# Side-chain replacements in a minibinder for a Perkinsus syntaxin-domain protein

The target is a syntaxin N-terminal domain-containing protein from Perkinsus.

Target sequence: MMNNDDDDIDGVRKMIDEAVMLTSSAQRDVTQFKEYVSNAPTPQDAMNRQQMLNKFTNNVSNVAKQLEDVIKRYANIKKNTTGKNDWIQYGKDEVIIIIIDIIS

Starting minibinder sequence: MLSFFDYLEDKDALKKMMKTMDPEDQKKVKFAIKGYKKQKAANGDDDDDDDDFDDLLDDLDDDLDDENLLFNARVGMVFMSSIEIENLL

Predicted structure:
Amino acid sequence: MMNNDDDDIDGVRKMIDEAVMLTSSAQRDVTQFKEYVSNAPTPQDAMNRQQMLNKFTNNVSNVAKQLEDVIKRYANIKKNTTGKNDWIQYGKDEVIIIIIDIIS
Amino acid sequence: MLSFFDYLEDKDALKKMMKTMDPEDQKKVKFAIKGYKKQKAANGDDDDDDDDFDDLLDDLDDDLDDENLLFNARVGMVFMSSIEIENLL
């Protein structure tokens, strides 16, 4: 059981890939909701929709930053252990791009 | 090491993990569970796997429609993935 380091790495890679995909999907949802705000029929509806959008945007940004942090820490550990961490760095960079898109 | 979907099959492990979280983080997990149950019901899968989750979801006081639930569920699933990866560190 202690000798499953390669299997653990494959499992973590799958988790990181899925988490990045879910984060991208959440960002796309926020982008689609921006169109919903723009299509509001009254100023009051626009204000209410904007408040909901702000909450969702903050929530997505917060969990994306958490994901970036754990990917970054995992990459540092694996840089010291194996040197096979290019895919981890790519996943981290993808999350950073998503966060920038959300904040902008 | 268990993913979010593995936790859905091991409800005791999921409940134990949630007890280590603050209420805000527990809420994210509850949204992920509720979104999964909603998607599963929409697909016509009505097995017995949702009865223990009702205890976990009773505290989730939400009036969210299906669209808002989906958005919150994805946030919760990203949160769960981050926790699972962190537990491997």

All structures and binding effects described here come from computed models of the complex, not from measurements.

## 1. S81→L

The first replacement puts leucine in binder helix 5, where S81 rests against target A19. Predicted affinity increases, and this variant becomes the baseline.

L81 reaches target M15 and E18 as well as A19, so the larger nonpolar side chain probably covers surface that serine leaves open. Binder F71, R74 and V78 also gain contacts, although binder S82 loses a hydrogen bond to the backbone of target L67.

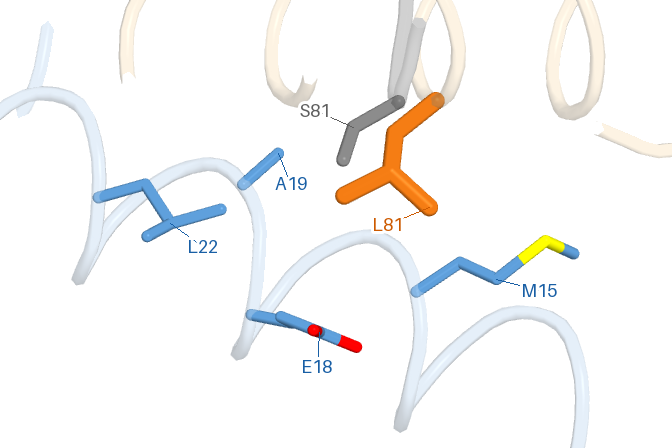
S81→L, with the old side chain in gray, the new one in orange, and target M15, E18, A19 and L22 in blue. Here and below, any dashes link polar atoms that lie close in one sampled model; only those that persist from model to model count as bonds in the text.

## 2. L89→D

The binder's last residue, L89, lies in a loop against target R73, Y74 and I77. With aspartate there, the modelled interaction gets much weaker, and leucine stays.

The calculation cannot place this variant reliably on the target. A short, charged side chain is probably a poor partner for target Y74 and I77, even with an arginine nearby.

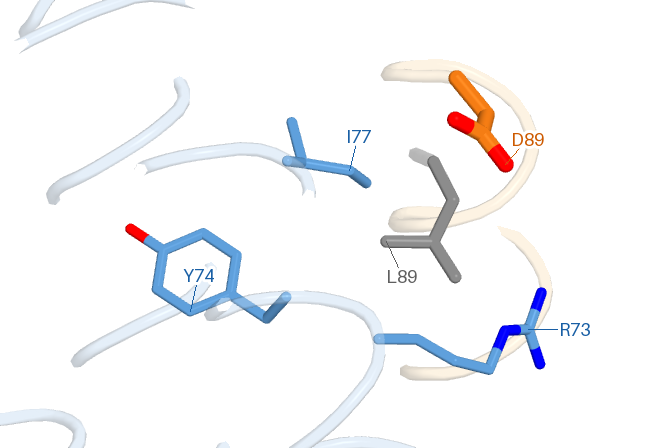
L89→D beside target R73, Y74 and I77.

## 3. M77→R

Binder M77, in helix 5, only grazes target L22. Its replacement by arginine is favored by the calculation and joins the baseline.

R77 lies against target L22 and forms a salt bridge with target E18. Arginine seems suited to this mixed surface, offering a hydrocarbon stem to the leucine and a positive tip to the glutamate. The gain comes even though binder V78 loses contact with target A19 and T23.

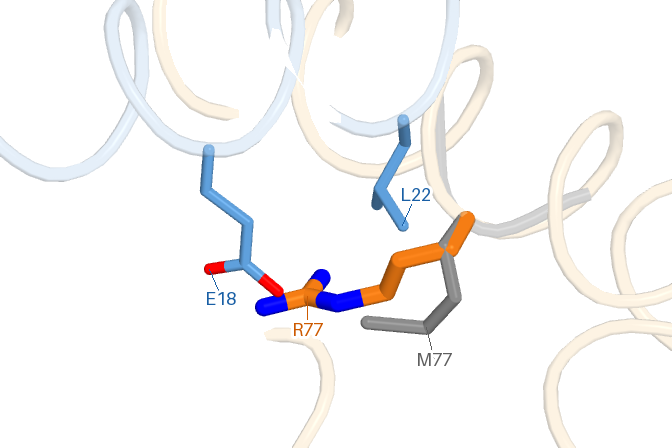
M77→R with target E18 and L22.

## 4. K28→Q

Glutamine replaces K28, which reaches from binder helix 3 to target V63. Predicted affinity is essentially unchanged, so the baseline keeps lysine.

Q28 makes only a glancing contact with target N59. Neither the lysine's charge nor its packing appears to contribute much.

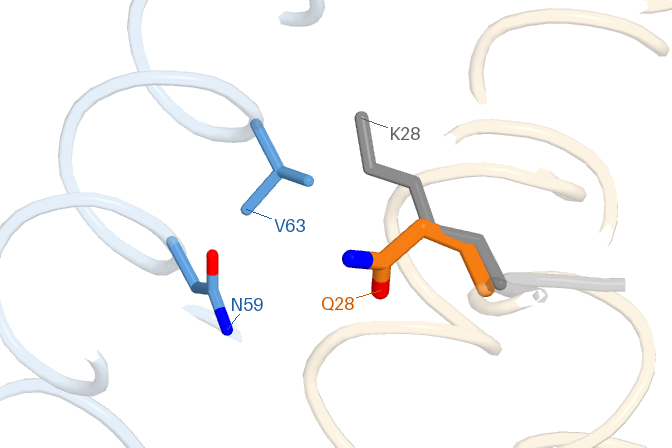
K28→Q near target N59 and V63.

## 5. S82→Q

In the baseline, S82 of binder helix 5 sits against target Q66. Changing it to glutamine is strongly disfavored by the calculation, and the variant is dropped.

No dependable binding arrangement emerges, so there are no new contacts to inspect. One possibility is that the helices approach too closely here to admit a longer side chain.

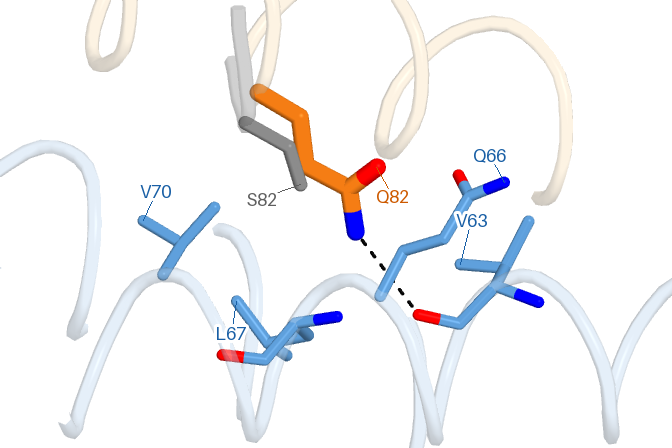
S82→Q with target V63, Q66, L67 and V70.

## 6. N68→I

Binder N68, in helix 5, brushes target M52 and F56 and is replaced by isoleucine. The modelled interaction gets stronger, and I68 is carried forward alongside R77 and L81.

I68 settles against target F56, while binder V78 regains its contact with target T23. A branched hydrocarbon is likely a better neighbor for the aromatic ring than a polar amide, which is costly to strip of water.

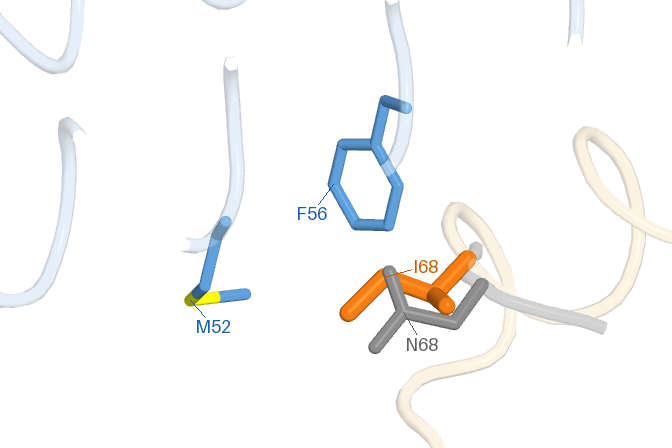
N68→I beside target M52 and F56.

## 7. V75→H

Histidine takes the place of V75, which contacts target N59 and V63 from the middle of binder helix 5. Predicted affinity decreases sharply, and valine is retained.

The model finds no trustworthy position for this binder. Histidine is bulkier and more polar than valine, and it may crowd the interface or bury ring nitrogens without hydrogen-bond partners.

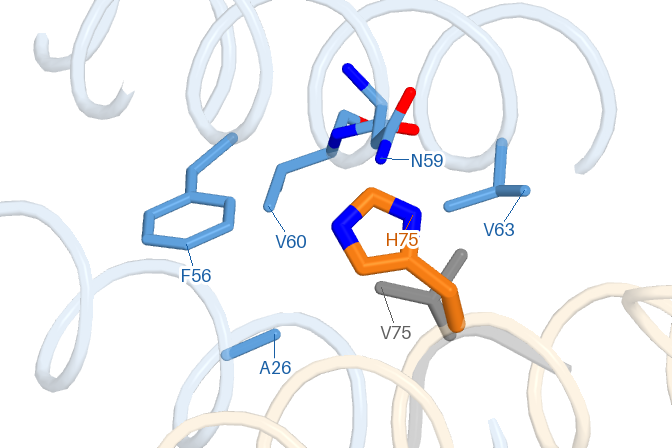
V75→H, laid onto the earlier design's pose, with target A26, F56, N59, V60 and V63.

## 8. E84→N

E84, in binder helix 5, leans on target M15. Asparagine, which is shorter and uncharged, makes the modelled interaction much weaker and is not adopted.

N84 scarcely reaches target M15. Binder R74 also loses contact with target S25, and binder V78 with target L67. Reduced reach may be responsible, but this variant changes length and charge together and cannot separate their effects.

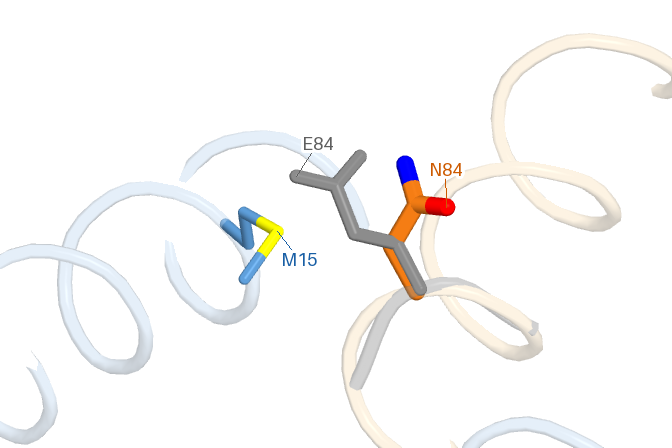
E84→N next to target M15.

## 9. F71→I

The ring of F71, in binder helix 5, spans target A26, D29, V30, F56 and V60. An isoleucine here is disfavored by the calculation, leaving the baseline as it is.

I71 still touches target D29 and F56 but misses A26, V30 and V60. Although binder V75 picks up a contact with target V60, the smaller side chain probably leaves this hollow underfilled.

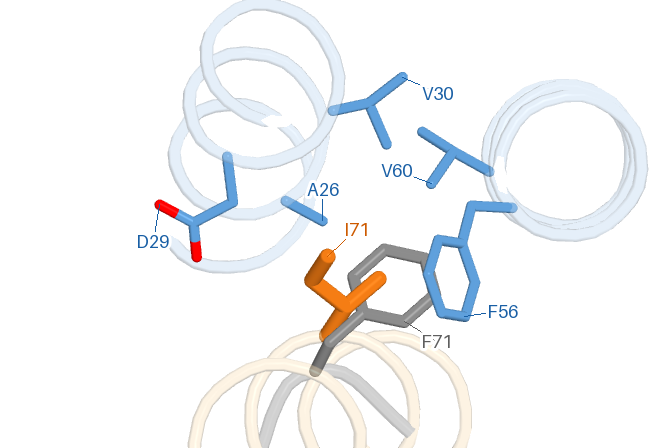
F71→I among target A26, D29, V30, F56 and V60.

## 10. L88→Y

At the end of binder helix 5, L88 makes light contact with target V12 and M15. Replacing it with tyrosine leaves predicted affinity about level, and leucine remains.

Y88 lies against target D8, V12 and M15. The added contact brings no clear benefit, perhaps because it sits at the exposed edge of the interface.

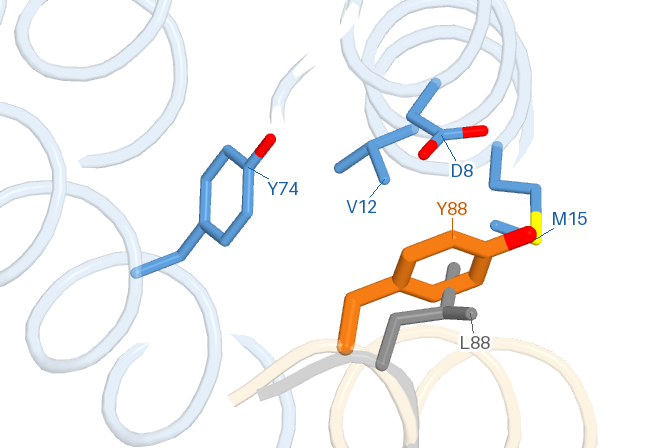
L88→Y with target D8, V12, M15 and Y74.

## 11. R74→M

Binder R74, in helix 5, runs along target L22 and S25 and forms a salt bridge with target D29. With methionine in its place, the modelled interaction holds steady, and the baseline keeps arginine.

M74 contacts target L22, S25 and A26 without the salt bridge, and binder V78 loses touch with target T23. Nonpolar packing may compensate for the missing charge pair, or that pair may contribute little to begin with.

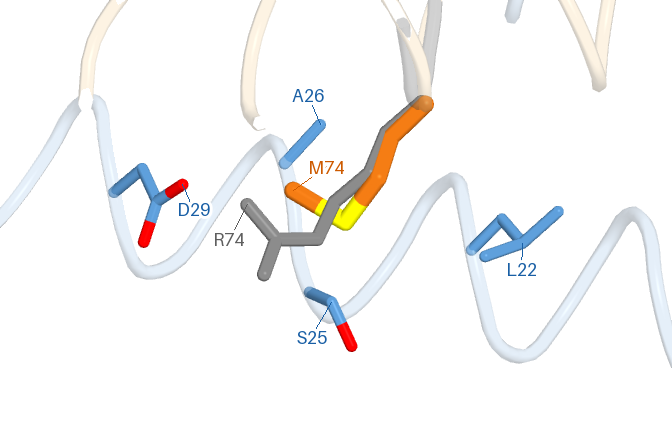
R74→M beside target L22, S25, A26 and D29.

## 12. E86→S

Serine replaces E86 of binder helix 5, which both rests against target R73 and forms a salt bridge with it. Predicted affinity decreases steeply, so glutamate stays.

The resulting complex is too uncertain for its contacts to be read. Serine has neither the reach nor the charge of glutamate, which suggests that the pairing with target R73 matters. Comparison with R74→M cautions against treating all salt bridges as equally valuable.

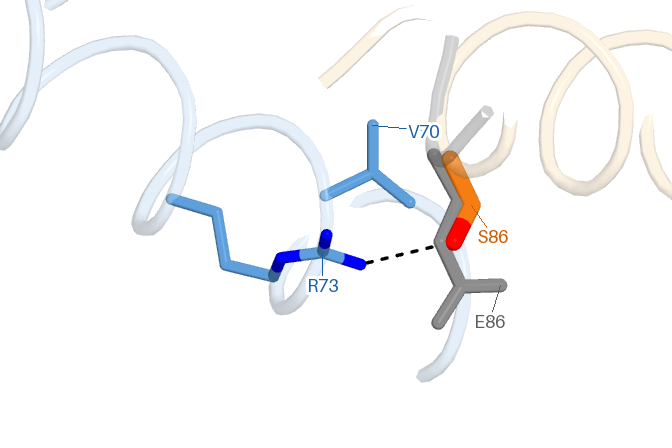
E86→S with target V70 and R73.

## 13. F71→L

This variant puts leucine at binder position 71, where phenylalanine meets target A26, D29, V30, F56 and V60. The modelled interaction gets weaker, and F71 is kept.

L71 holds on to target A26, D29 and F56 but, like isoleucine, misses V30 and V60. The two results together suggest that hydrophobicity alone is insufficient and that the ring's size and shape matter.

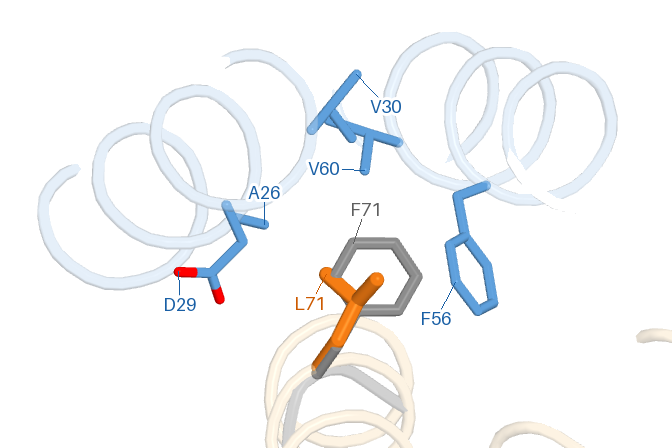
F71→L among target A26, D29, V30, F56 and V60.

## 14. E84→Q

Binder E84, in contact with target M15, now becomes glutamine. The calculation shows no real preference, and the baseline is unchanged.

Q84 preserves the packing against target M15. Glutamine and asparagine both remove the charge, but only glutamine keeps the length of glutamate. Reach is therefore the likelier explanation for the large loss with E84→N.

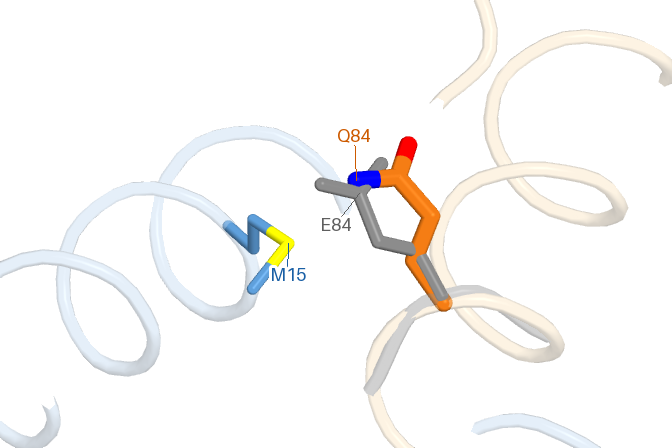
E84→Q next to target M15.

## 15. L81→S

Binder L81, which covers target M15, E18 and A19, returns to the serine of the starting design. Predicted affinity decreases, and leucine keeps its place.

S81 manages only a faint contact with target A19. This supports the view that leucine helps by covering the patch, and that it still does so with binder I68 and R77 present.

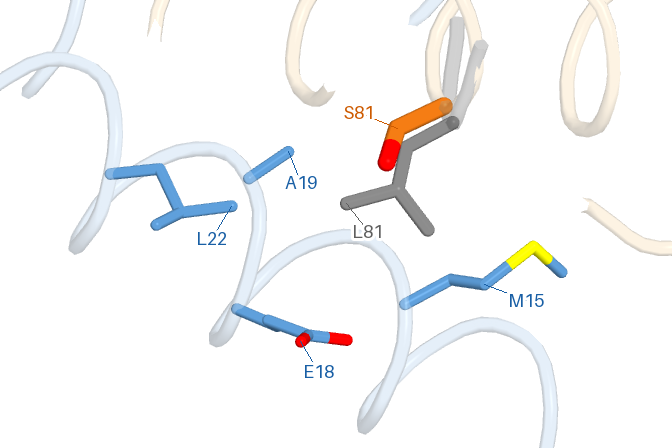
L81→S with target M15, E18, A19 and L22.

## 16. R74→H

Histidine replaces binder R74, the neighbor of target L22 and S25 and the salt-bridge partner of target D29. The modelled interaction is about as strong as before, and the replacement is not carried forward.

H74 keeps only the contact with target L22. Elsewhere, binder I68 shifts from target F56 to F33, and binder F71 loses target A26 and V30. Binder K28 and D65 gain contacts with target N59 and Y36, respectively. These scattered gains and losses may roughly cancel.

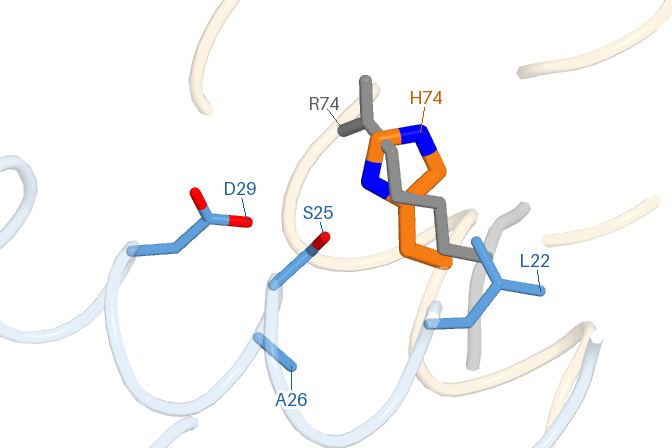
R74→H near target L22, S25, A26 and D29.

## 17. R74→N

The same binder arginine, with its contacts to target L22, S25 and D29, is changed to asparagine. This variant is disfavored by the calculation, so R74 remains.

N74 forms a hydrogen bond with target D29 but no longer lies against L22 or S25. Arginine, methionine and histidine all reach target L22 and fare similarly, which suggests that this packing matters more than a polar link to D29.

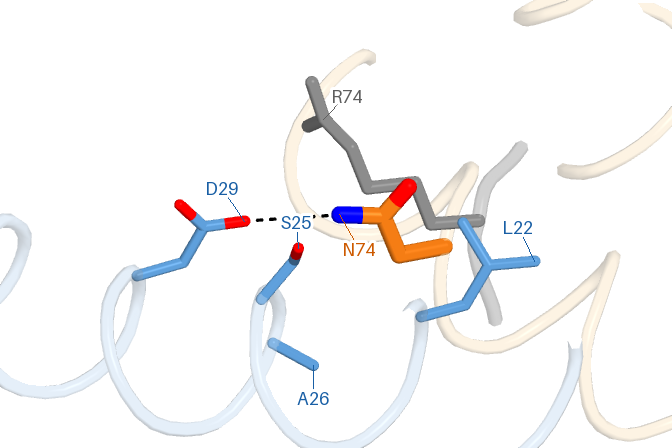
R74→N with target L22, S25, A26 and D29.

## 18. K28→W

Tryptophan is placed in binder helix 3, where K28 touches target V63. Predicted affinity hardly moves, and lysine stays in the baseline.

W28 rests on target N59 instead, and binder R74 loses its contact with target S25. With lysine, glutamine and tryptophan all performing alike, this position appears to be peripheral.

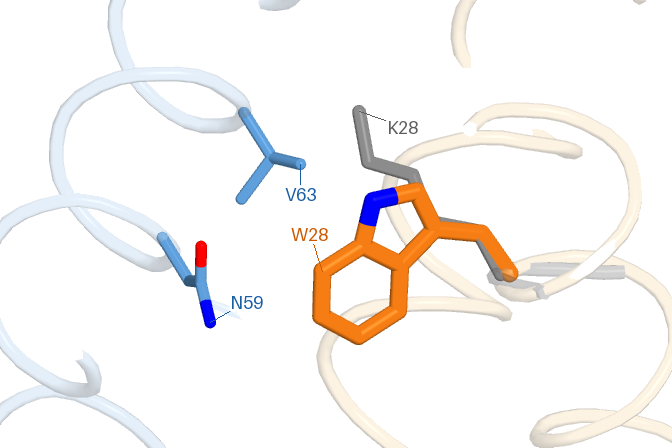
K28→W beside target N59 and V63.

## The final design and what the target favors

The best design combines S81→L, M77→R and N68→I. Its predicted affinity is far higher than that of the starting design, and its interface is modelled with confidence.

Final minibinder sequence: MLSFFDYLEDKDALKKMMKTMDPEDQKKVKFAIKGYKKQKAANGDDDDDDDDFDDLLDDLDDDLDDEILLFNARVGRVFMLSIEIENLL

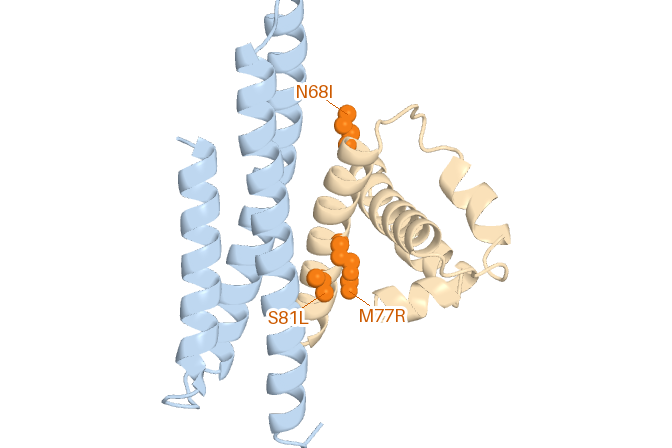
The whole final complex, with the target in pale blue, the binder in pale orange, and the changed side chains I68, R77 and L81 as orange spheres.

The predictions favor a binder that lays a largely nonpolar face of helix 5 along the target's helices. Binder position 71 does best with phenylalanine, whose ring reaches target V30 and V60. Aliphatic side chains suit binder position 68 against target F56, position 75 against target V63, position 81 against target M15 and A19, and position 89 against target Y74 and I77. Binder V78, F79 and I85 also line the interface, although no variant tests them.

Complementary charge appears useful where binder R77 meets target E18 and binder E86 meets target R73. At binder positions 74 and 84, reaching target L22 and M15, respectively, seems to matter more than charge. Binder positions 28 and 88 tolerate the replacements tried but gain nothing clear from them.

The calculation most strongly disfavors larger polar residues at binder V75 and S82, shorter side chains at E84 and E86, and aspartate in place of L89. Smaller predicted losses argue against an aliphatic residue at binder position 71, asparagine at 74 and serine at 81.